# Minibinder variants against O-acetyl-ADP-ribose deacetylase

The target is O-acetyl-ADP-ribose deacetylase, an enzyme that removes the acetyl group from O-acetyl-ADP-ribose. The site is made almost entirely of loops, which offer a binder exposed backbone groups and a few hydrophobic side chains.

Target sequence: MTTLRAIQGDITQLNVDAIVNAANSSLLGGSGVNGAIHRAAGPELLQECRALGGCPTGQARLTRGYRLPARYVIHAVGPVWQGGTQDEAKLLASCYRESLALAARQQLASIAFPCISTGIFGYPPEQAVKVSIAAVRHYLRTPCSLREVIFCCFSAGDLALYRTALARPE

Starting binder, 69 residues: DSPPERDEIVELLFNFVRREFGIKLSRAKTRAVYEYLRRRGVSPDEARRLAVNGDNRGDLEEIAERYAR

This is the structural model for those sequences.
């Protein structure tokens, strides 16, 4: 049984096996939580990311956590919101699925997600919450190593959205 | 931002995106990108630094590619 829960907090401080980074396709840092993760992890993270050579939208790549309390960072590239007609929901769901798959392959017990694509990429939070929770619940129907999935929200508003959505049965 | 400030930032973004990423956006589409950034809370000063210094350039590249379609 994998526990799903939402918290408001700083994802860079979480003592979990992996945190997910809301990355862009370059993997070379950015604004928001992306920038915060790179600053907290230290410069070696950027060096490892450079060697990966980028990552397509909807996919994810695993790196070490370096100076973070987390052992690993999973860099997931979410879609830029263009009104919902460009497969944004499918691409966002893929970010969650691919991140969970990477964590499970590493036999990790815990993973924390930020709100992927809801920052500068503009995904409406109310819609993103539904996509993210559905994708995680769907993946976890098959047994894996994960025992805890945390949705780490920056704002109280996002936290309230996640808690409301998590209270609904699958 | 004032209209002249907005026009200046849009021109900086237009030149930066074309020069640094090879993405051909019209000035109209570049203005749409700037307005998008403003709606997401990017200040005029932050947008100017992005266009001049390349701060957070990977996010800009991703957004510009979507608007170029």
């Amino acid at each position: 049984m994998t526990t799903l829960r939402a918290i408001q907090g700083d994802i860079t401080q979480l003592n979990v096996d992996a945190i997910v980074n809301a990355a862009n396709s370059s993997l070379l840092g950015g604004s928001g939580v992306n920038g915060a993760i790179h600053r907290a992890a230290g410069p070696e993270l950027l060096q490892e990311c450079r060697a990966l050579g980028g990552c397509p939208t909807g996919q994810a790549r695993l790196t070490r956590g370096y100076r973070l309390p987390a052992r690993y960072v999973i860099h997931a590239v979410g879609p830029v919101w263009q009104g919902g007609t460009q497969d944004e929901a499918k691409l966002l769901a893929s970010c969650y699925r691919e991140s969970l798959a990477l964590a499970a392959r590493q036999q990790l017990a815990s993973i924390a997600f930020p709100c992927i694509s809801t920052g500068i990429f503009g995904y409406p939070p109310e819609q993103a919450v539904k996509v993210s929770i559905a994708a995680v619940r769907h993946y976890l129907r098959t047994p894996c190593s994960l025992r805890e999935v945390i949705f780490c929200c920056f704002s109280a508003g996002d936290l309230a959205l996640y808690r409301t959505a998590l209270a609904r049965p699958e | 931002d004032s209209p002249p400030e907005r026009d200046e930032i849009v021109e900086l973004l237009f030149n930066f995106v074309r020069r640094e990423f090879g993405i051909k956006l019209s000035r109209a589409k570049t203005r749409a990108v700037y307005e998008y950034l403003r709606r997401r809370g990017v200040s005029p000063d932050e947008a100017r630094r992005l266009a001049v210094n390349g701060d957070n350039r990977g996010d800009l590249e991703e957004i510009a590619e979507r608007y170029a379609r």

All structures and outcomes here are computed predictions, untested by experiment.

At the start, the binder's second helix meets the target loop around Ile120. Its fourth helix lies against target Val80 and Phe121 and hydrogen bonds to Asn24, Ser25, Ser31 and Thr57. Each round alters the best binder so far, the incumbent, and is compared with it.

## Round 1

The change is leucine 37 to phenylalanine, in the second helix, where the leucine rests against target Ile120. The variant is predicted to bind worse and is set aside. It has no reliable placement on the target; possibly the rigid ring fits poorly where leucine sits.

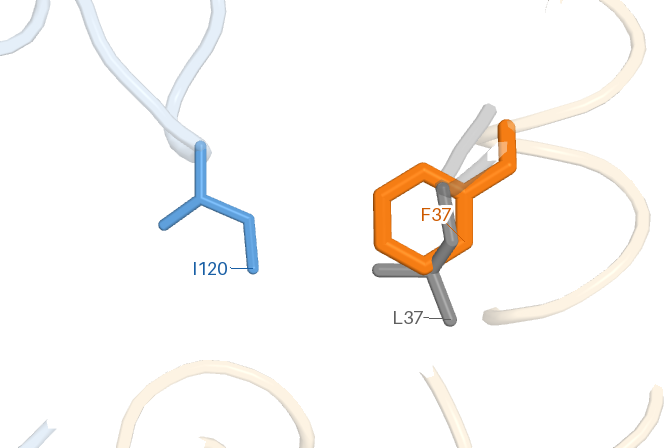
Leucine 37 to phenylalanine, with the old side chain in gray, the new one in orange and target Ile120 in blue. The close-ups each come from a single predicted structure, whose polar contacts are dashed; the text follows the consensus of the predictions, so the two can differ.

## Round 2

This round pairs valine 42 to tyrosine with glutamate 62 to tyrosine. The valine, in a loop, grazes target Ile120. The glutamate, in the fourth helix, hydrogen bonds to target Ser25 and Thr57 and lies against Val80 and Phe121.

Predicted binding is about the same, so the incumbent stays. Binder Tyr42 makes no lasting contact, while Tyr62 keeps the bond to target Thr57 and adds Asn24, Val77 and the Gly78 backbone. Losses elsewhere, at target Gly30, Gln82 and Gln86, may offset these gains.

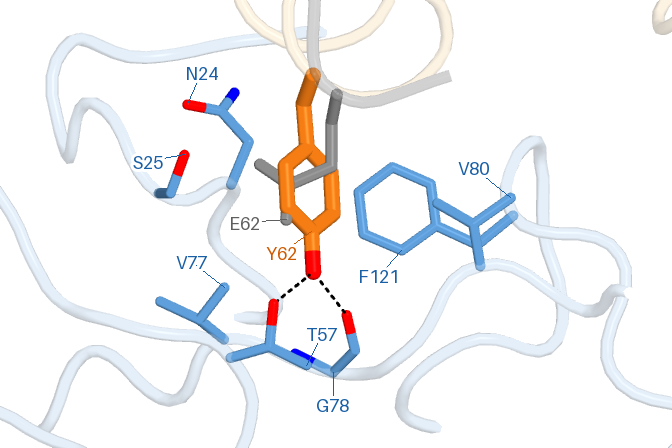
Glutamate 62 to tyrosine, with target Asn24, Ser25, Thr57, Val77, Gly78, Val80 and Phe121.

## Round 3

The changes are arginine 40 to asparagine and glutamate 62 to glutamine. The arginine, in the second helix, hydrogen bonds to the backbone of target Thr118 and Gly119 and touches Ile120 and Gly122. The glutamate bonds to target Ser25 and Thr57.

The pair is predicted to improve binding greatly, and both changes carry forward. Binder Asn40 touches only target Ile120. Gln62 keeps the glutamate's partners, adding contact with target Asn24 and a hydrogen bond to the Gly78 backbone. Binder Tyr36 shifts from target Ile120 toward Val80 and Trp81. Unlike glutamate, glutamine can donate side-chain hydrogen bonds, which may suit the exposed backbone, but neither change can be credited alone.

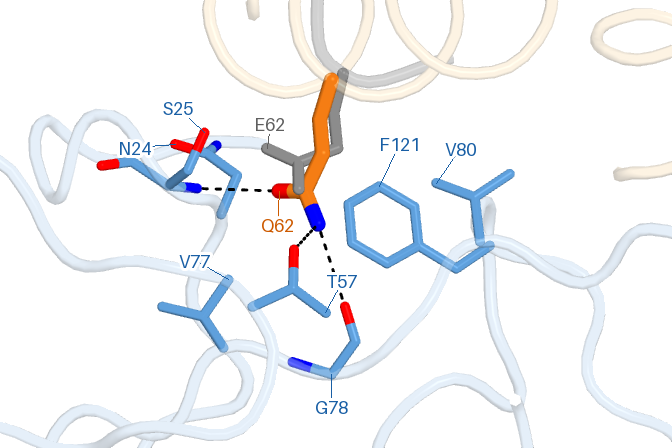
Glutamate 62 to glutamine, with target Asn24, Ser25, Thr57, Gly78, Val80 and Phe121.

## Round 4

Aspartate 59 to tyrosine replaces a fourth-helix residue that hydrogen bonds to target Asn24 and Ser31 and touches Ile120. It is predicted to impair binding severely and is dropped. No dependable pose emerges. A bulky ring probably cannot reproduce the short carboxylate's hydrogen bonds.

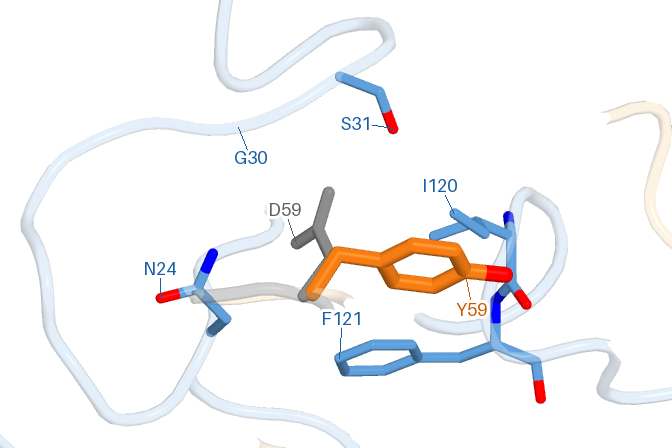
Aspartate 59 to tyrosine, overlaid on the incumbent's pose, with target Asn24, Ser31 and Ile120.

## Round 5

Asparagine 40 to aspartate comes with isoleucine 63 to proline. The asparagine touches target Ile120, and the isoleucine, in the fourth helix, sits against target Val80 and Phe121.

The variant is predicted to bind far more weakly, and the incumbent stands. Its placement is uncertain. Proline may disrupt the helix, and aspartate puts a charge beside a hydrophobic side chain; either could be responsible.

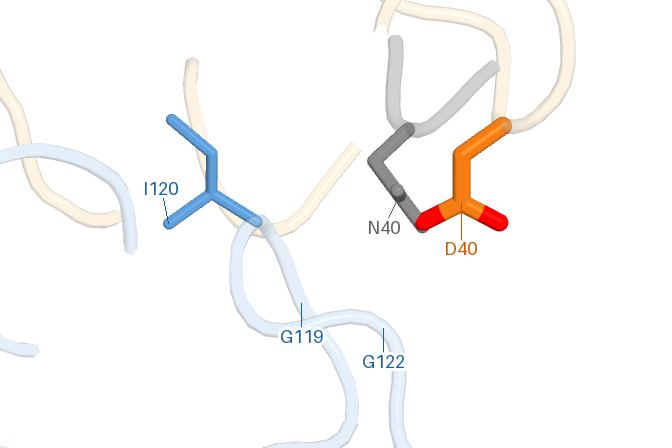
Asparagine 40 to aspartate, overlaid on the incumbent's pose, with target Gly119, Ile120 and Gly122.

## Round 6

Aspartate 59 to arginine reverses the charge of the residue bonded to target Asn24 and Ser31. This design is predicted to bind much worse and is not kept. Its contacts cannot be assigned reliably. As with tyrosine, the likely cost is the loss of a compact hydrogen bond acceptor.

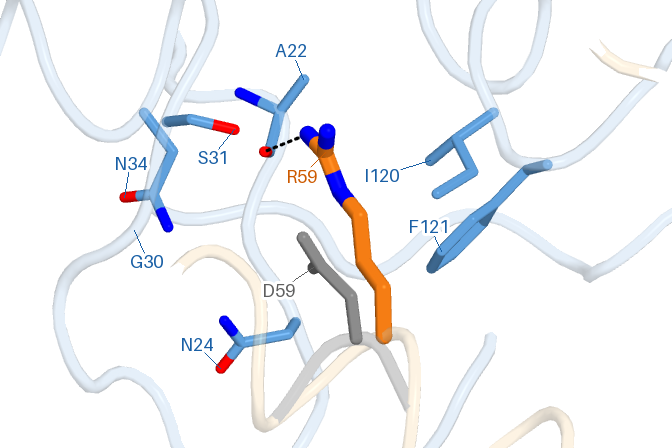
Aspartate 59 to arginine, with target Ala22, Asn24, Ser31, Asn34 and Ile120.

## Round 7

The changes are asparagine 56 to leucine and glutamine 62 to arginine. The asparagine, in a loop, touches target Gly30 and hydrogen bonds to the Ser31 backbone. The glutamine bonds to target Ser25, Thr57 and Gly78.

Together they are predicted to impair binding greatly, and both are dropped. No trustworthy pose is available. Leucine's side chain cannot hydrogen bond and arginine may be too long, but their effects are not separated.

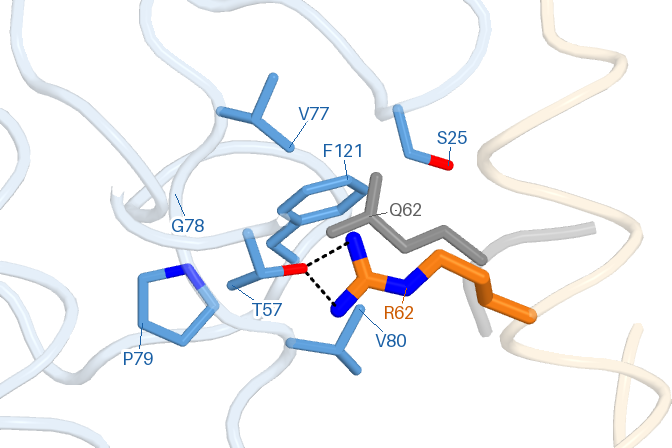
Glutamine 62 to arginine, with target Ser25, Thr57, Gly78, Val80 and Phe121.

## Round 8

This round combines tyrosine 36 to valine with isoleucine 63 to leucine. Both old residues lie against target Val80 and Phe121, and the tyrosine, in the second helix, also hydrogen bonds to the backbone of Trp81 and Phe121.

Much weaker binding is predicted, leaving the incumbent in place. The variant finds no clear position. Valine's lack of a polar group, leucine's different branching, or both may be the cause.

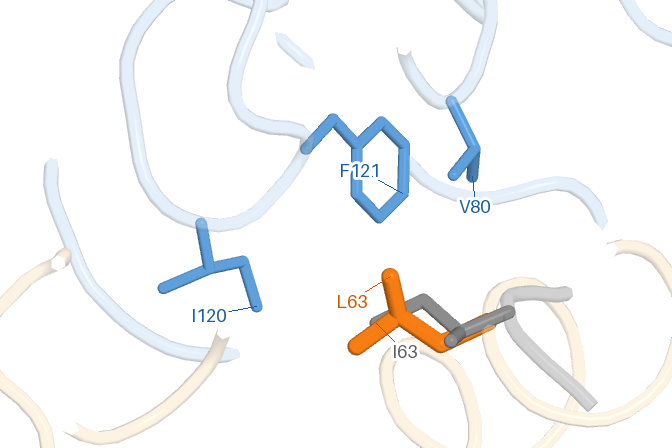
Isoleucine 63 to leucine, with target Val80, Ile120 and Phe121.

## Round 9

Phenylalanine 14 to leucine accompanies asparagine 56 to glycine. The phenylalanine, in the first helix, has no lasting target contact, while the asparagine meets target Gly30 and Ser31.

The design is predicted to bind far worse and is set aside. Binder Leu14 stays off the interface, and Gly56 only brushes target Gly30, losing the Ser31 bond. That loss is a plausible cause, though the leucine could also unsettle the binder's fold.

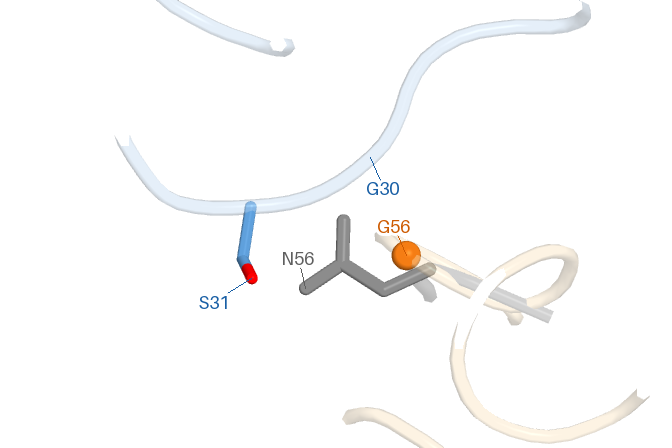
Asparagine 56 to glycine, with target Gly30 and Ser31.

## Round 10

The changes are asparagine 53 to glutamate, in the third helix, and glycine 58 to asparagine, in the fourth. Asn53 makes no stable target contact, and the glycine lightly touches target Asn24 and Ser26.

This pair is predicted to impair binding sharply and is dropped. Binder Glu53 remains uninvolved, while Asn58 meets target Ser26 and hydrogen bonds to the backbone of Leu28 and Gly29. These added contacts do not explain the result.

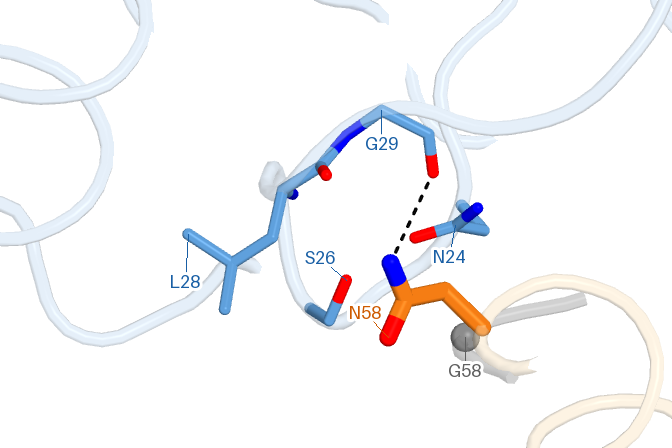
Glycine 58 to asparagine, with target Asn24, Ser26, Leu28 and Gly29.

## Round 11

Leucine 37 to tyrosine is paired with isoleucine 63 to valine. The leucine contacts target Ile120, and the isoleucine target Val80 and Phe121.

The variant is predicted to bind much more weakly, so the incumbent stays. There is no reliable pose. A ring at binder position 37 may again fit poorly, but the smaller valine could also account for the loss.

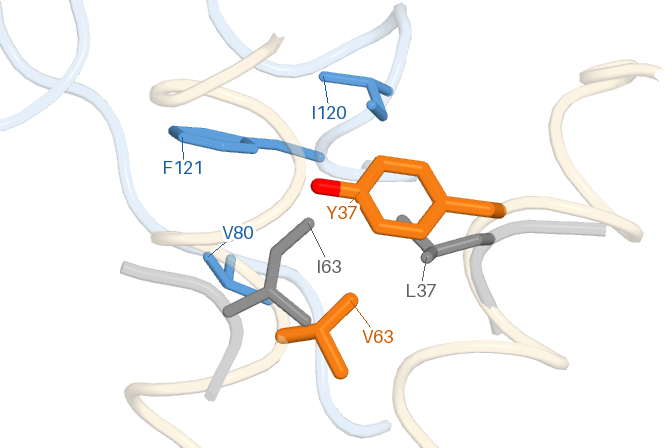
Isoleucine 63 to valine and leucine 37 to tyrosine, overlaid on the incumbent's pose, with target Val80, Ile120 and Phe121.

## Round 12

Asparagine 40 to arginine restores a starting residue, alongside glycine 58 to aspartate. The asparagine rests on target Ile120, and the glycine skims target Asn24 and Ser26.

Binding is predicted to be far worse, and neither change is kept. The placement is uncertain. Both variants with a side chain at binder position 58 fare badly, suggesting that glycine suits it, although each carries a second change.

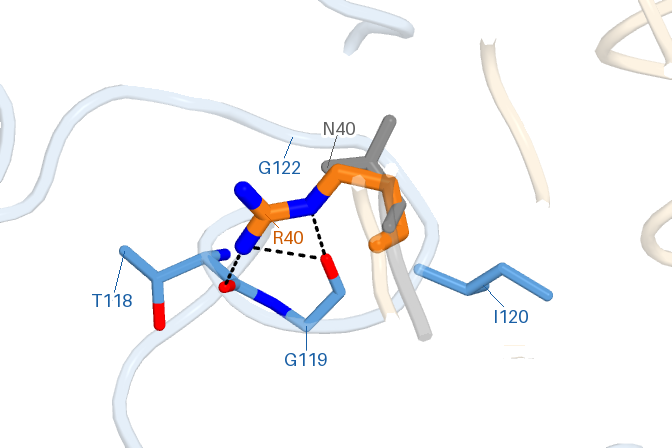
Asparagine 40 to arginine, with target Thr118, Gly119, Ile120 and Gly122.

## Round 13

Isoleucine 63 to valine, now alone, shortens the side chain facing target Val80 and Phe121 by one carbon. It is predicted to impair binding greatly and is dropped. No convincing pose forms. This hydrophobic patch seems to need isoleucine's reach and shape, and valine alone could explain round 11.

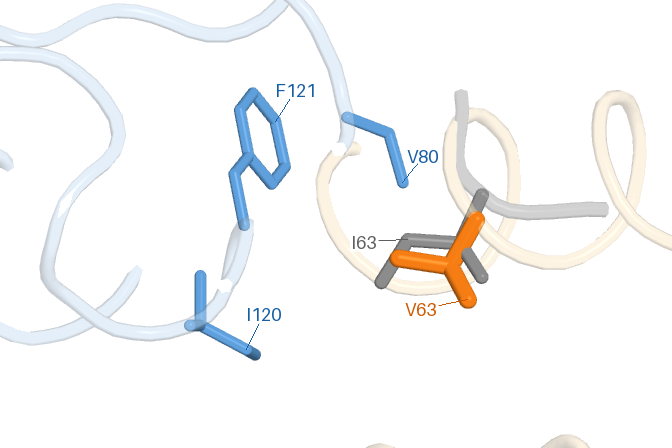
Isoleucine 63 to valine, with target Val80, Ile120 and Phe121.

## Round 14

The change is aspartate 59 to phenylalanine, at the position bonded to target Asn24 and Ser31. The variant is predicted to bind far more weakly, and the incumbent stands. Its pose is unresolved. Tyrosine, arginine and phenylalanine are all larger than aspartate and lack its carboxylate, so size, hydrogen bonding or both probably matter.

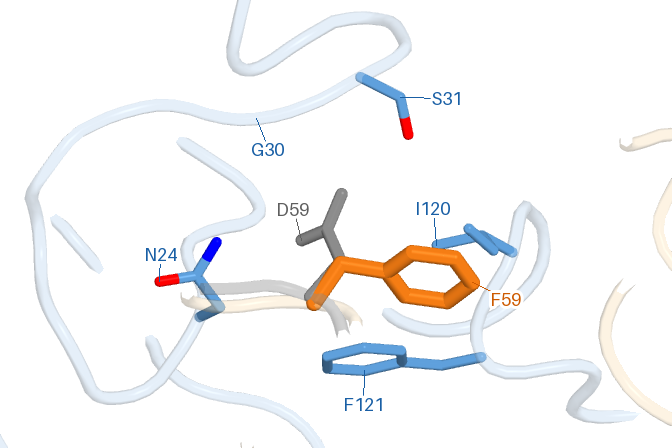
Aspartate 59 to phenylalanine, overlaid on the incumbent's pose, with target Asn24, Ser31 and Ile120.

## Round 15

Tyrosine 36 to isoleucine replaces the ring that touches target Val80 and Phe121 and bonds to the Trp81 and Phe121 backbone. The design is predicted to bind much worse and is set aside.

The isoleucine touches only target Ile120. Binder Val42 loses its contact with that residue, and binder Asn56 loses target Ser31. As with valine, a nonpolar side chain cannot hydrogen bond to the target backbone, which may loosen the wider interface.

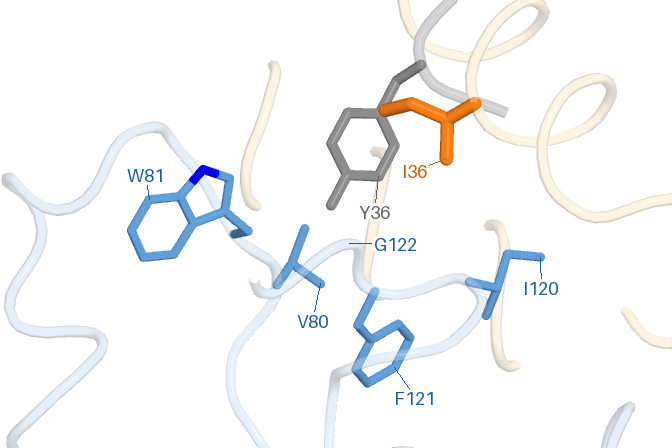
Tyrosine 36 to isoleucine, with target Val80, Trp81, Ile120, Phe121 and Gly122.

## Round 16

Tyrosine 36 to histidine replaces the same ring, with its contacts to target Val80, Trp81 and Phe121. The design is predicted to bind far more tightly and becomes the incumbent.

The histidine hydrogen bonds to the backbone of target Ile120, and the backbone of binder Arg66 gains a bond to target Gln82. A smaller polar ring may seat more easily while retaining the hydrogen bonding that valine and isoleucine lack.

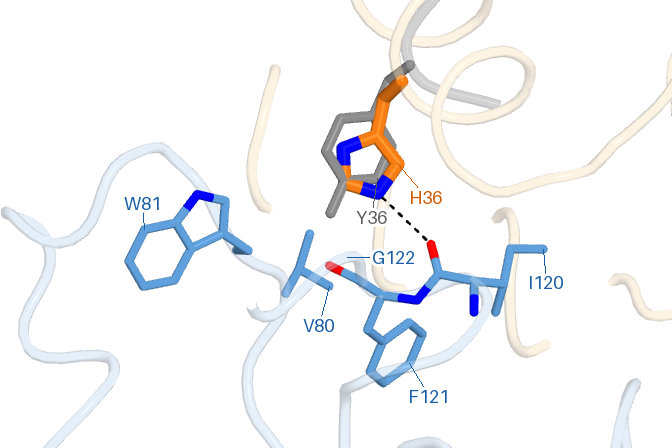
Tyrosine 36 to histidine, with target Val80, Trp81, Ile120, Phe121 and Gly122.

## The resulting design

The best design overall is that of round 16, which is predicted to bind far better than the start. It carries tyrosine 36 to histidine, arginine 40 to asparagine and glutamate 62 to glutamine, and its interface is modelled with confidence.

Final sequence: DSPPERDEIVELLFNFVRREFGIKLSRAKTRAVYEHLRRNGVSPDEARRLAVNGDNRGDLEQIAERYAR

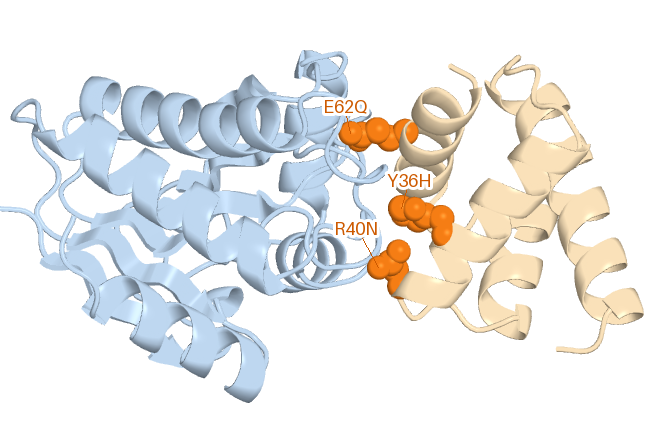
The whole final complex, with the target in pale blue, the binder in pale orange and side chains that differ from the start as orange spheres.

## What the target wants from a binder

The predictions favor compact polar side chains that hydrogen bond to the target's loops, beside closely fitted aliphatic ones. Single changes give the clearest support: binder His36 for the backbone of target Ile120, binder Asp59 for target Asn24 and Ser31, binder Leu37 against target Ile120, and binder Ile63 against target Val80, Ile120 and Phe121.

Paired changes give more tentative support to neutral amides at binder positions 40, 56 and 62, which face target Ile120, Ser31 and the Ser25, Thr57 and Gly78 cluster respectively, and to glycine at binder position 58.

In the binder, the predictions disfavor large residues at 59, aromatic rings at 37, branched aliphatic residues at 36 and a shorter side chain at 63. Extra contacts alone do not ensure better predicted binding.